Interviewer: Let's start with a tryptophan on one of this target's helices. It is the broadest, flattest greasy side chain at the site. The target is a polyketide cyclase / dehydrase and lipid transport protein from Alphaproteobacteria, possibly just one domain of it, and the binder is a 66-residue minibinder.
Target: MEVYEQRVISGNIEGVWRIATDVNSWPEWDPHEEAGEIFGPFKEGTHAYSKPRGGPGANWTLTEVTENQSWSLINPMRIGTLKVENRYTSLPDSQVLCEKTMQVSGWVLVSLFKLHFEAETRKDMQATWVALEERLTNQKAKSVGLVSEVDVN
Starting binder: SRLDTFKKIFKRVKKSDDPNDVILLALYIVSALGDKYKKEFKKVREKNNDDKKEIVKYLRKILKEQ

A model of the two together, with the target as the first chain:
């Protein structure tokens, strides 16, 4: 089973990459992440932990990292396997195409996604990119003194 | 049958010492049974802070109703 979402956001690809791959800071800006922790450098083979709001925590491993382009992870579970790819493409006019592909395998996990998780997961992916765009915009405005840190989520 | 599958999954819930397995396998059963059971299970989780004994108790109750 595959879940695919995309969004074009305003920003530069290096800024998007920096925010998206800073796992430890995810709870500061991503409305759907309660915890994030990476146990080493952001490279293939590094283990990480994250906990989505309202869901169980997940331990996952980076399986591919191409700086400013893509990163992928695997979460092997007893009920199936989750593989996720994130891809970023620079567009004209200071825009970035963000793509996320989620590959779900194992009949129990696939059934659970179809019955329970899929619709909320698609919504959360879109909300995450909106929040990422806002954090990037606020970091730029803060560097030039346009907004206070209190107004930033 | 679908009920036989649920009984096998329920056995796995009872034997599992992994809280994530308990929650995800229970979610599979209640989601397959329908929105009524999903909503009830959400209340069971919130009231009991995801306690395994309470999850097992709820699953046993609803499987007997099938």
């Amino acid at each position: 089973m595959e879940v695919y979402e995309q969004r074009v956001i305003s920003g530069n690809i290096e800024g998007v990459w920096r925010i998206a791959t800073d796992v430890n800071s995810w709870p500061e800006w991503d409305p759907h992440e309660e915890a994030g922790e990476i146990f080493g450098p952001f490279k293939e083979g590094t283990h990480a932990y994250s906990k989505p709001r309202g869901g169980p925590g997940a331990n996952w491993t980076l399986t591919e990292v191409t700086e400013n382009q893509s990163w992928s992870l695997i979460n092997p579970m007893r009920i199936g396997t989750l593989k996720v790819e994130n891809r970023y493409t620079s567009l004209p006019d200071s825009q970035v195409l963000c793509e996320k592909t989620m590959q779900v395998s194992g009949w129990v996990l696939v059934s659970l996604f179809k019955l329970h998780f899929e619709a909320e997961t698609r919504k959360d992916m879109q909300a995450t990119w909106v929040a990422l765009e806002e954090r990037l915009t606020n970091q730029k405005a803060k560097s030039v003194g346009l907004v206070s840190e209190v107004d930033v989520n | 049958s679908r009920l036989d599958t649920f009984k096998k999954i329920f056995k796995r819930v009872k034997k599992s010492d992994d809280p994530n397995d308990v929650i995800l396998l229970a979610l599979y059963i209640v989601s397959a049974l329908g929105d009524k059971y999903k909503k009830e299970f959400k209340k069971v989780r919130e009231k009991n802070n995801d306690d395994k004994k309470e999850i097992v108790k709820y699953l046993r109750k609803i499987l007997k109703e099938q």
Who meets that tryptophan at the start?

Designer: In the starting model, the binder's T5 and Y28 lie against the target's W107. Nearby, binder L24 sits among target P56, I79, L112 and F117, while L27 and K38 reach target H116. Binder D21 forms a salt bridge with target R78, and binder N20 meets P56 and G57. All of this is computed: the structures and the direction of every binding change are predictions, unconfirmed by measurement.

Interviewer: Take helix 1 first. Does the substitution I9L bring about stronger predicted binding than the starting design?

Designer: Yes, stronger binding is predicted, so I9L is carried forward. I9 only grazes target V108, and L9 has no lasting contact of its own. The gains are elsewhere: binder I23 reaches P56, Y28 reaches L112, and the side chain of R45 hydrogen-bonds to the backbone of G54. Leucine's different shape may let the helices settle differently, though that is an inference.

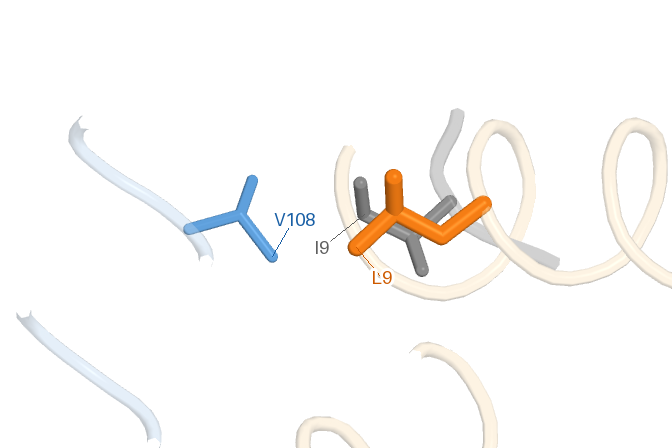
Close-up of I9L, with the old side chain in gray, the new one in orange and target residue V108 in blue. Dashes in these pictures mark polar contacts in a single prediction; a bond that most other predictions lack is treated as absent in the text.

Interviewer: Now helix 3. So if I introduce K38R into the best design so far, does predicted binding go down?

Designer: Yes, it is predicted to drop, and the best design stays as it was. K38 rests against target H116; with R38 the model has no dependable placement for the binder. The charge is unchanged, so arginine's bulkier head group may be what suits this spot less well.

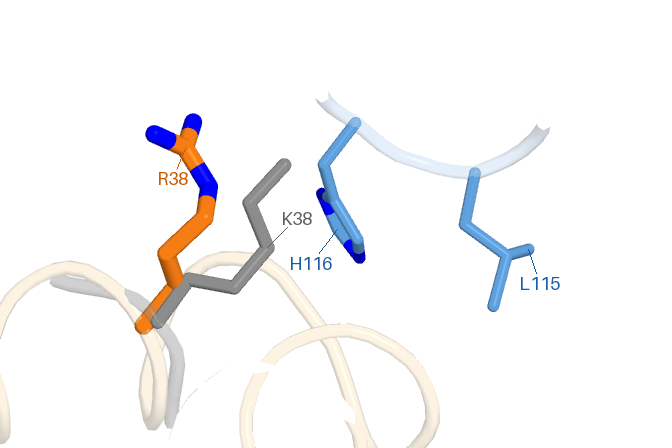
Close-up of K38R beside target residues L115 and H116.

Interviewer: Next, the loop between helices 1 and 2. Is the D18M candidate predicted to be the better binder here?

Designer: No, it is predicted far worse, and it is set aside. D18 has no lasting contact with the target, and the model loses a reliable placement once M18 is there. The contacts don't explain so large a fall.

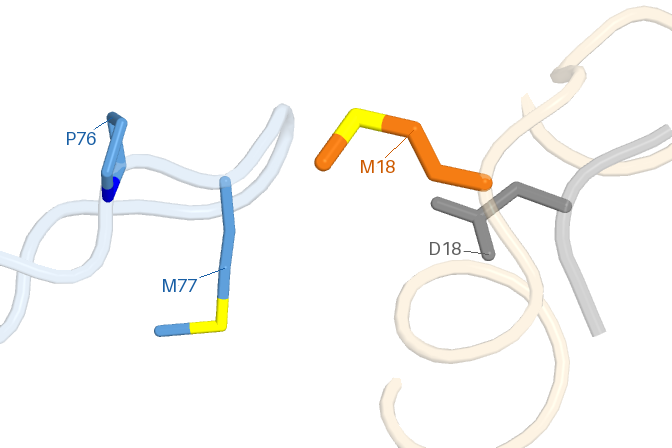
Close-up of D18M near target residues P76 and M77.

Interviewer: Would you expect R12A+L27Q+N48H, spread over three helices, to loosen this binder's predicted hold on the target?

Designer: Yes, it is predicted to loosen greatly, so none of the three is kept. L27 lies against target H116, R12 sits near the like-charged R78, and N48 touches nothing lasting. Removing R12's charge ought to ease repulsion, so the contacts don't account for the loss, and the three can't be separated.

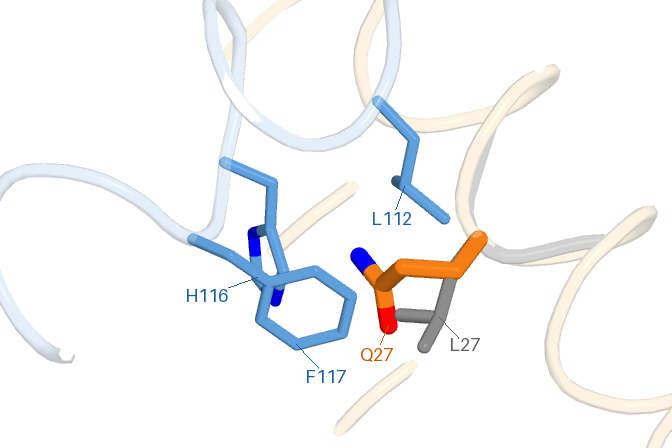
Close-up of L27Q, laid onto the earlier design's pose, with target residues L112, H116 and F117.

Interviewer: Does I23L+L24Q+K38Y bring about stronger predicted binding than the best design so far?

Designer: No, binding is predicted to weaken sharply, and the best design is unchanged. I23 touches target P56, L24 sits among P56, I79, L112 and F117, and K38 meets H116. No trustworthy arrangement survives the change. Putting polar glutamine among those greasy residues may contribute, but the bundle doesn't isolate it.

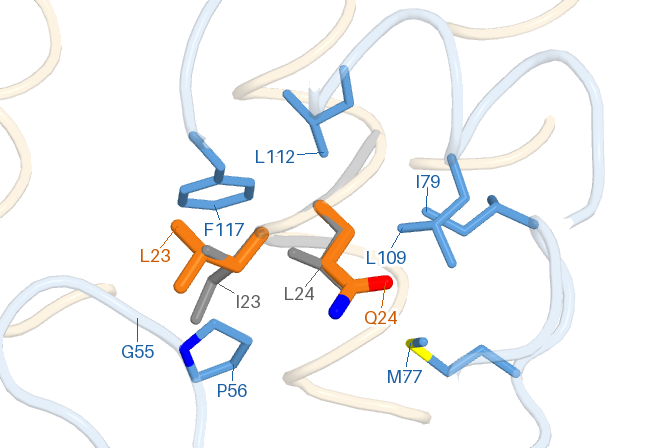
Close-up of L24Q and I23L, laid onto the earlier design's pose, with target residues G55, P56, M77, I79, L109, L112 and F117.

Interviewer: So if I introduce L27G+Y28F+R45N, does predicted binding go down?

Designer: Yes, it is predicted to drop a long way, and the candidate is dropped. L27 covers H116, Y28 spans W107, V108, S111, L112 and L115, and R45 holds the backbone of G54. The modelled interface is no longer defined. Glycine has no side chain to replace leucine's greasy surface, which may be part of the cost.

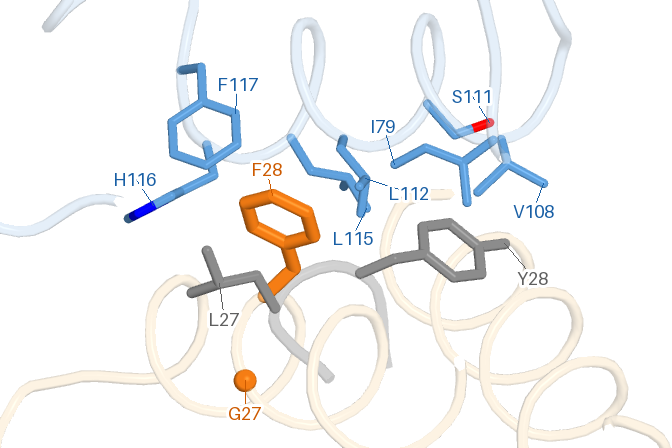
Close-up of Y28F and L27G with target residues I79, V108, S111, L112, L115, H116 and F117.

Interviewer: Is the L24P+Y28I+S31D candidate, all on helix 2, predicted to be the better binder here?

Designer: No, it is predicted far worse, so the best design stands. L24 and Y28 make the broad greasy contacts just described, and S31 only brushes L112, L115 and H116. The model can't seat this version with any certainty. Proline tends to disrupt helices, a plausible but unisolated cause.

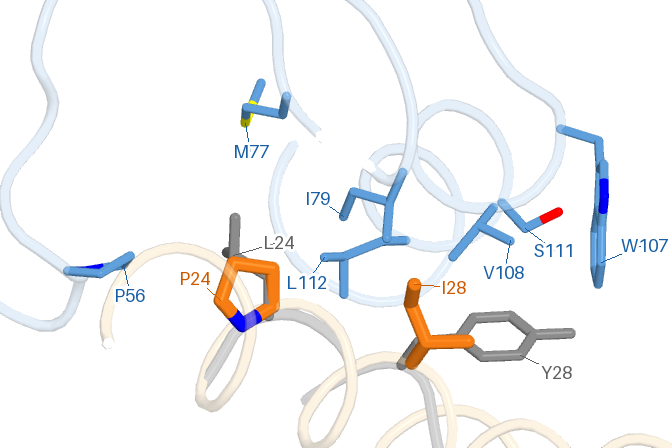
Close-up of Y28I and L24P, laid onto the earlier design's pose, with target residues P56, M77, I79, W107, V108, S111 and L112.

Interviewer: Would you expect N20A+L25V+L27Q, also on helix 2, to loosen the predicted hold?

Designer: No, it is predicted to tighten it, and all three substitutions go forward. A20 keeps N20's contact with P56 but loses the hydrogen bond to G57's backbone. V25 stays on I79, while Q27 leaves H116 for L112 and F117. L9 now meets W107 and V108, and R12's backbone hydrogen-bonds to R78. Y28 gives up L115. The added contacts may outweigh the losses, but no single substitution earns the credit.

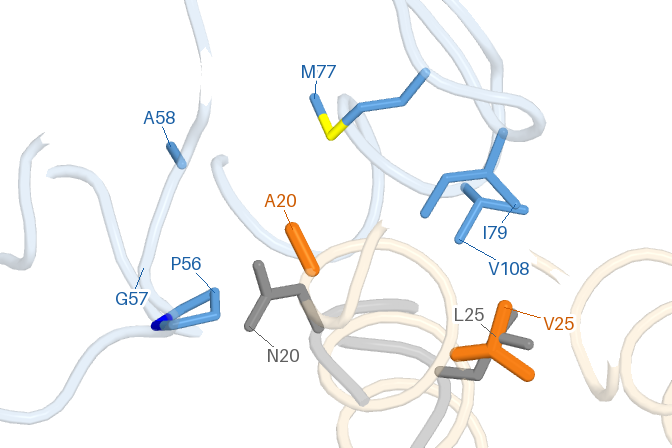
Close-up of N20A and L25V with target residues P56, G57, A58, M77, I79 and V108.

Interviewer: From there, does K8L+R12A+D18M bring about stronger predicted binding than the best design so far?

Designer: No, binding is predicted to weaken, and the previous version is retained. R12 bonds to R78 through both its backbone and its side chain; A12 merely grazes it. L8 gains no lasting contact, and M18 swaps light touches on G57, N75 and M77 for one on P76. Y28 regains L115 but loses W107, while S16 loses R78 and S31 its hydrogen bond to H116. Fewer polar ties may explain the drop.

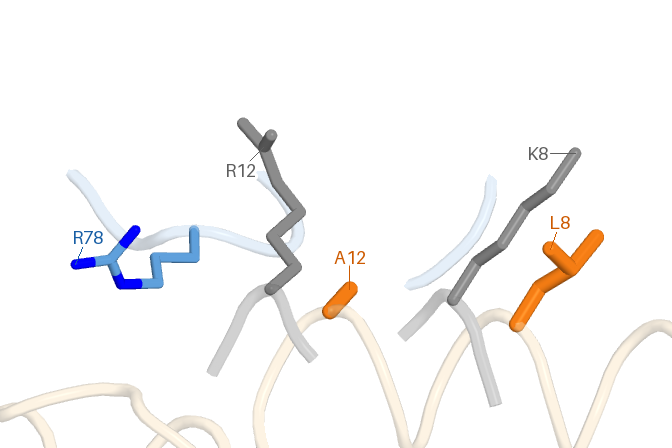
Close-up of R12A and K8L with target residue R78.

Interviewer: So if I introduce S16Q+K38L+R45N, does predicted binding go down?

Designer: Yes, it is predicted to drop steeply, and nothing is carried forward. S16 touches R78, K38 grazes H116, and R45's side chain bonds to the backbones of G54 and G55, despite the like charge of target K51 nearby. The model finds no secure fit afterward. Shorter asparagine may not reach as arginine does, though the other two changes cloud the picture.

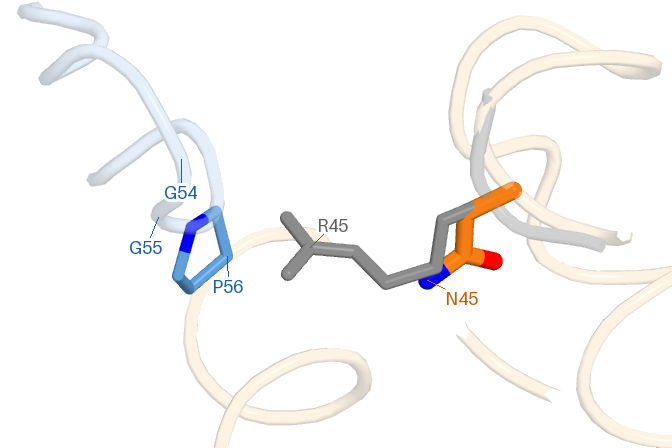
Close-up of R45N, laid onto the earlier design's pose, with target residues G54, G55 and P56.

Interviewer: Is the L9F+D18M+Y58F candidate predicted to be the better binder here?

Designer: No, it is predicted far worse, and the best design holds its place. L9 lies against W107 and V108, D18 has only light contacts, and Y58 has none that last. The binder's modelled position becomes unreliable. Phenylalanine may be too bulky at position 9, but the bundle leaves that open.

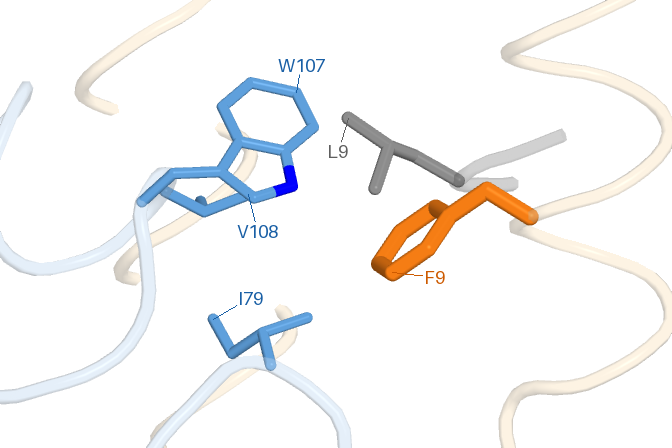
Close-up of L9F, laid onto the earlier design's pose, with target residues I79, W107 and V108.

Interviewer: Would you expect R2K+R12A+Q27L to loosen the predicted hold?

Designer: Yes, it is predicted to loosen, so Q27 and the rest remain. L27 keeps F117 but loses L112, and V25 loses I79. A12 keeps its backbone bond to R78 without the side-chain one, and position 2 touches nothing lasting either way. The reduced greasy contact may matter, though the changes came together.

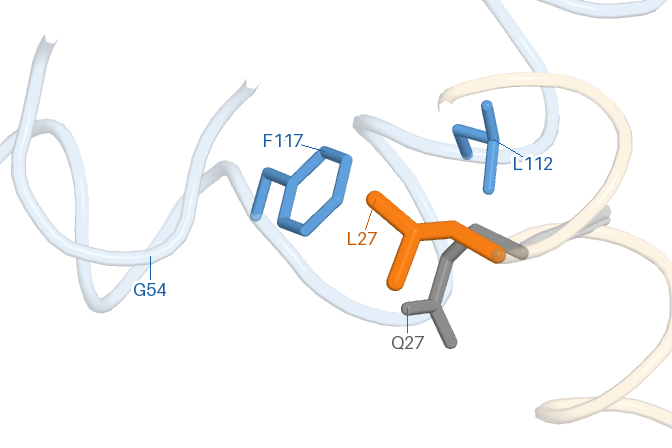
Close-up of Q27L with target residues G54, L112 and F117.

Interviewer: Does D21F+S31H+K38Y bring about stronger predicted binding than the best design so far?

Designer: No, binding is predicted to weaken greatly, and the candidate is rejected. D21 lies against M77 and R78 and bonds to R78's backbone, S31 hydrogen-bonds to H116, and K38 grazes H116. The model offers no firm interface in their place. Phenylalanine lacks the negative charge that suits R78, one possible factor among three.

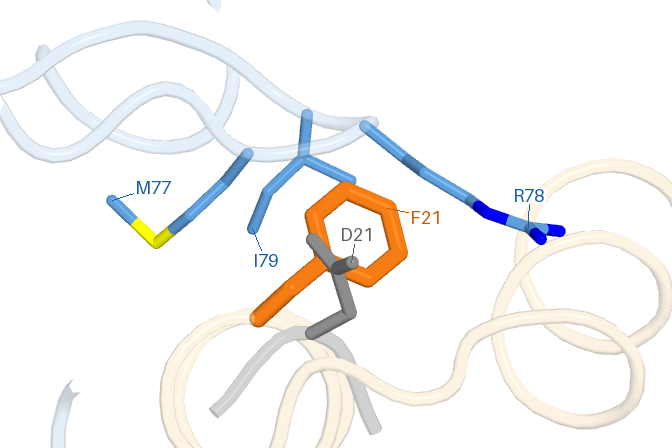
Close-up of D21F, laid onto the earlier design's pose, with target residues M77, R78 and I79.

Interviewer: So if I introduce R12A+D18M+K61R, does predicted binding go down?

Designer: No, it is predicted to go up, and this becomes the best design so far. The binder shifts on the target. A12 gives up its bonds to R78 and lies against W107, M18 covers M77 and R78, and D17 forms a salt bridge with R78. D21 gains I79 and V25 gains L112, while T5 and L9 lose W107 and L9 also loses V108. R61 touches nothing lasting. The new pose may finally give M18 a greasy surface to cover, which would fit its poor showing in earlier poses.

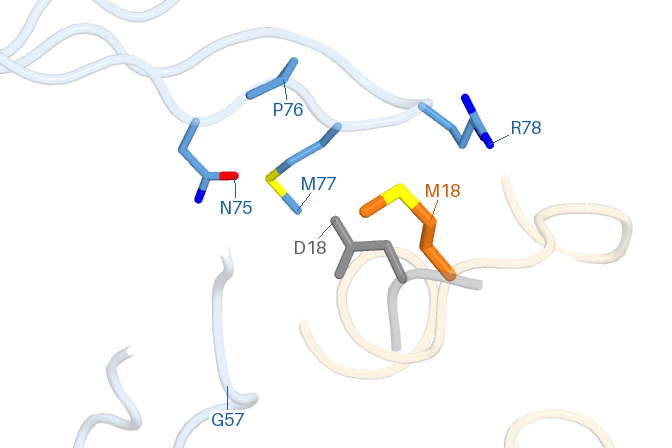
Close-up of D18M with target residues G57, N75, P76, M77 and R78.

Interviewer: Is the L9A+V13A+D17S candidate predicted to be the better binder here?

Designer: No, it is predicted far worse, so all three original residues stay. L9 grazes W107, V108 and L112, V13 grazes I79, and D17 holds its salt bridge with R78. The model loses confidence in where the binder sits. Serine can't supply aspartate's charge, but the two alanines may share the blame.

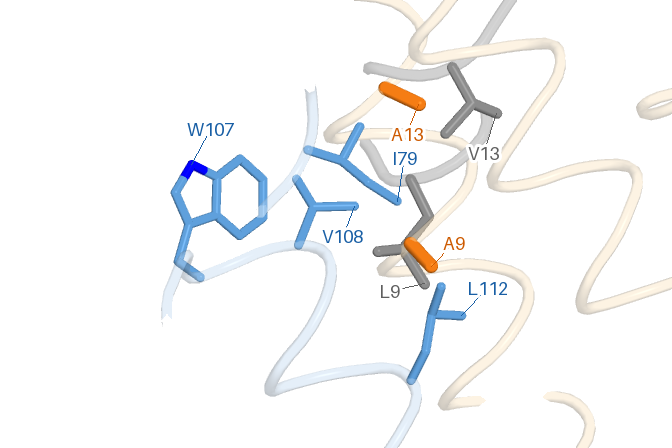
Close-up of L9A and V13A with target residues I79, W107, V108 and L112.

Interviewer: Would you expect P19V+K42E+K53D, on helices 2, 3 and 4, to loosen the predicted hold?

Designer: No, it is predicted to tighten it, and the trio is carried forward. None of these positions has a lasting target contact before or after, so the interface doesn't explain the gain.

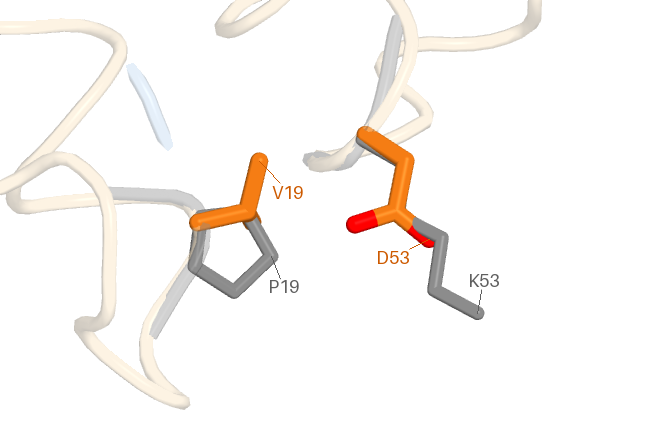
Close-up of P19V and K53D, with no target residue close enough to be drawn.

Interviewer: Which design ends up as the overall best?

Designer: That last one, predicted to be far better than the starting design.
Final binder: SRLDTFKKLFKAVKKSDMVADVILVAQYIVSALGDKYKKEFEKVREKNNDDKDEIVKYLRRILKEQ

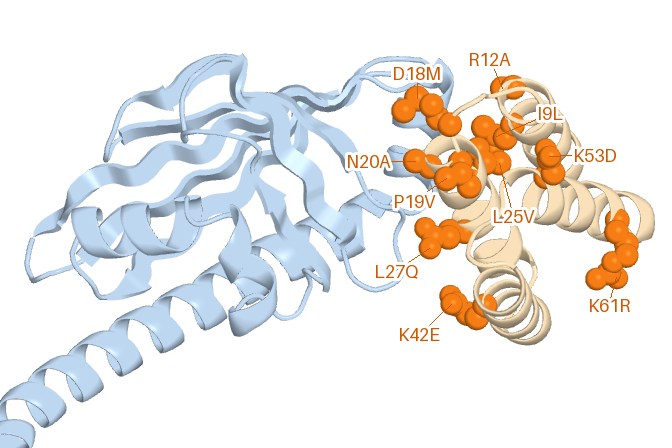
The whole final complex, with the target in pale blue, the binder in pale orange and the side chains that differ from the start as orange spheres.

Interviewer: So what does this target want from a binder?

Designer: The predictions favor a greasy helix 2 with charged or polar anchors around it. L24 covers P56, M77 and F117, and Y28 covers L112, L115 and H116; every bundle replacing either is predicted far worse. Small A20 suits P56, and V25 meets L112. On helix 1, K8 and A12 cover W107, while leucine is favored at position 9 over isoleucine, and probably over phenylalanine or alanine.

Around R78, the predictions favor keeping acids at D17 and D21, with M18 beside them. R45 should stay to hold G54's backbone, since both bundles with asparagine there fare far worse. K38 also looks worth keeping: arginine alone weakens predicted binding, and the bundles with tyrosine or leucine do too.

Some lessons depend on context. D18M and R12A fail in earlier combinations and succeed only with the shifted pose, and Q27 appears in both a failing and a winning bundle. What to avoid, then, is polar residues or proline at position 24, loss of the acids facing R78, and judging a substitution apart from its pose.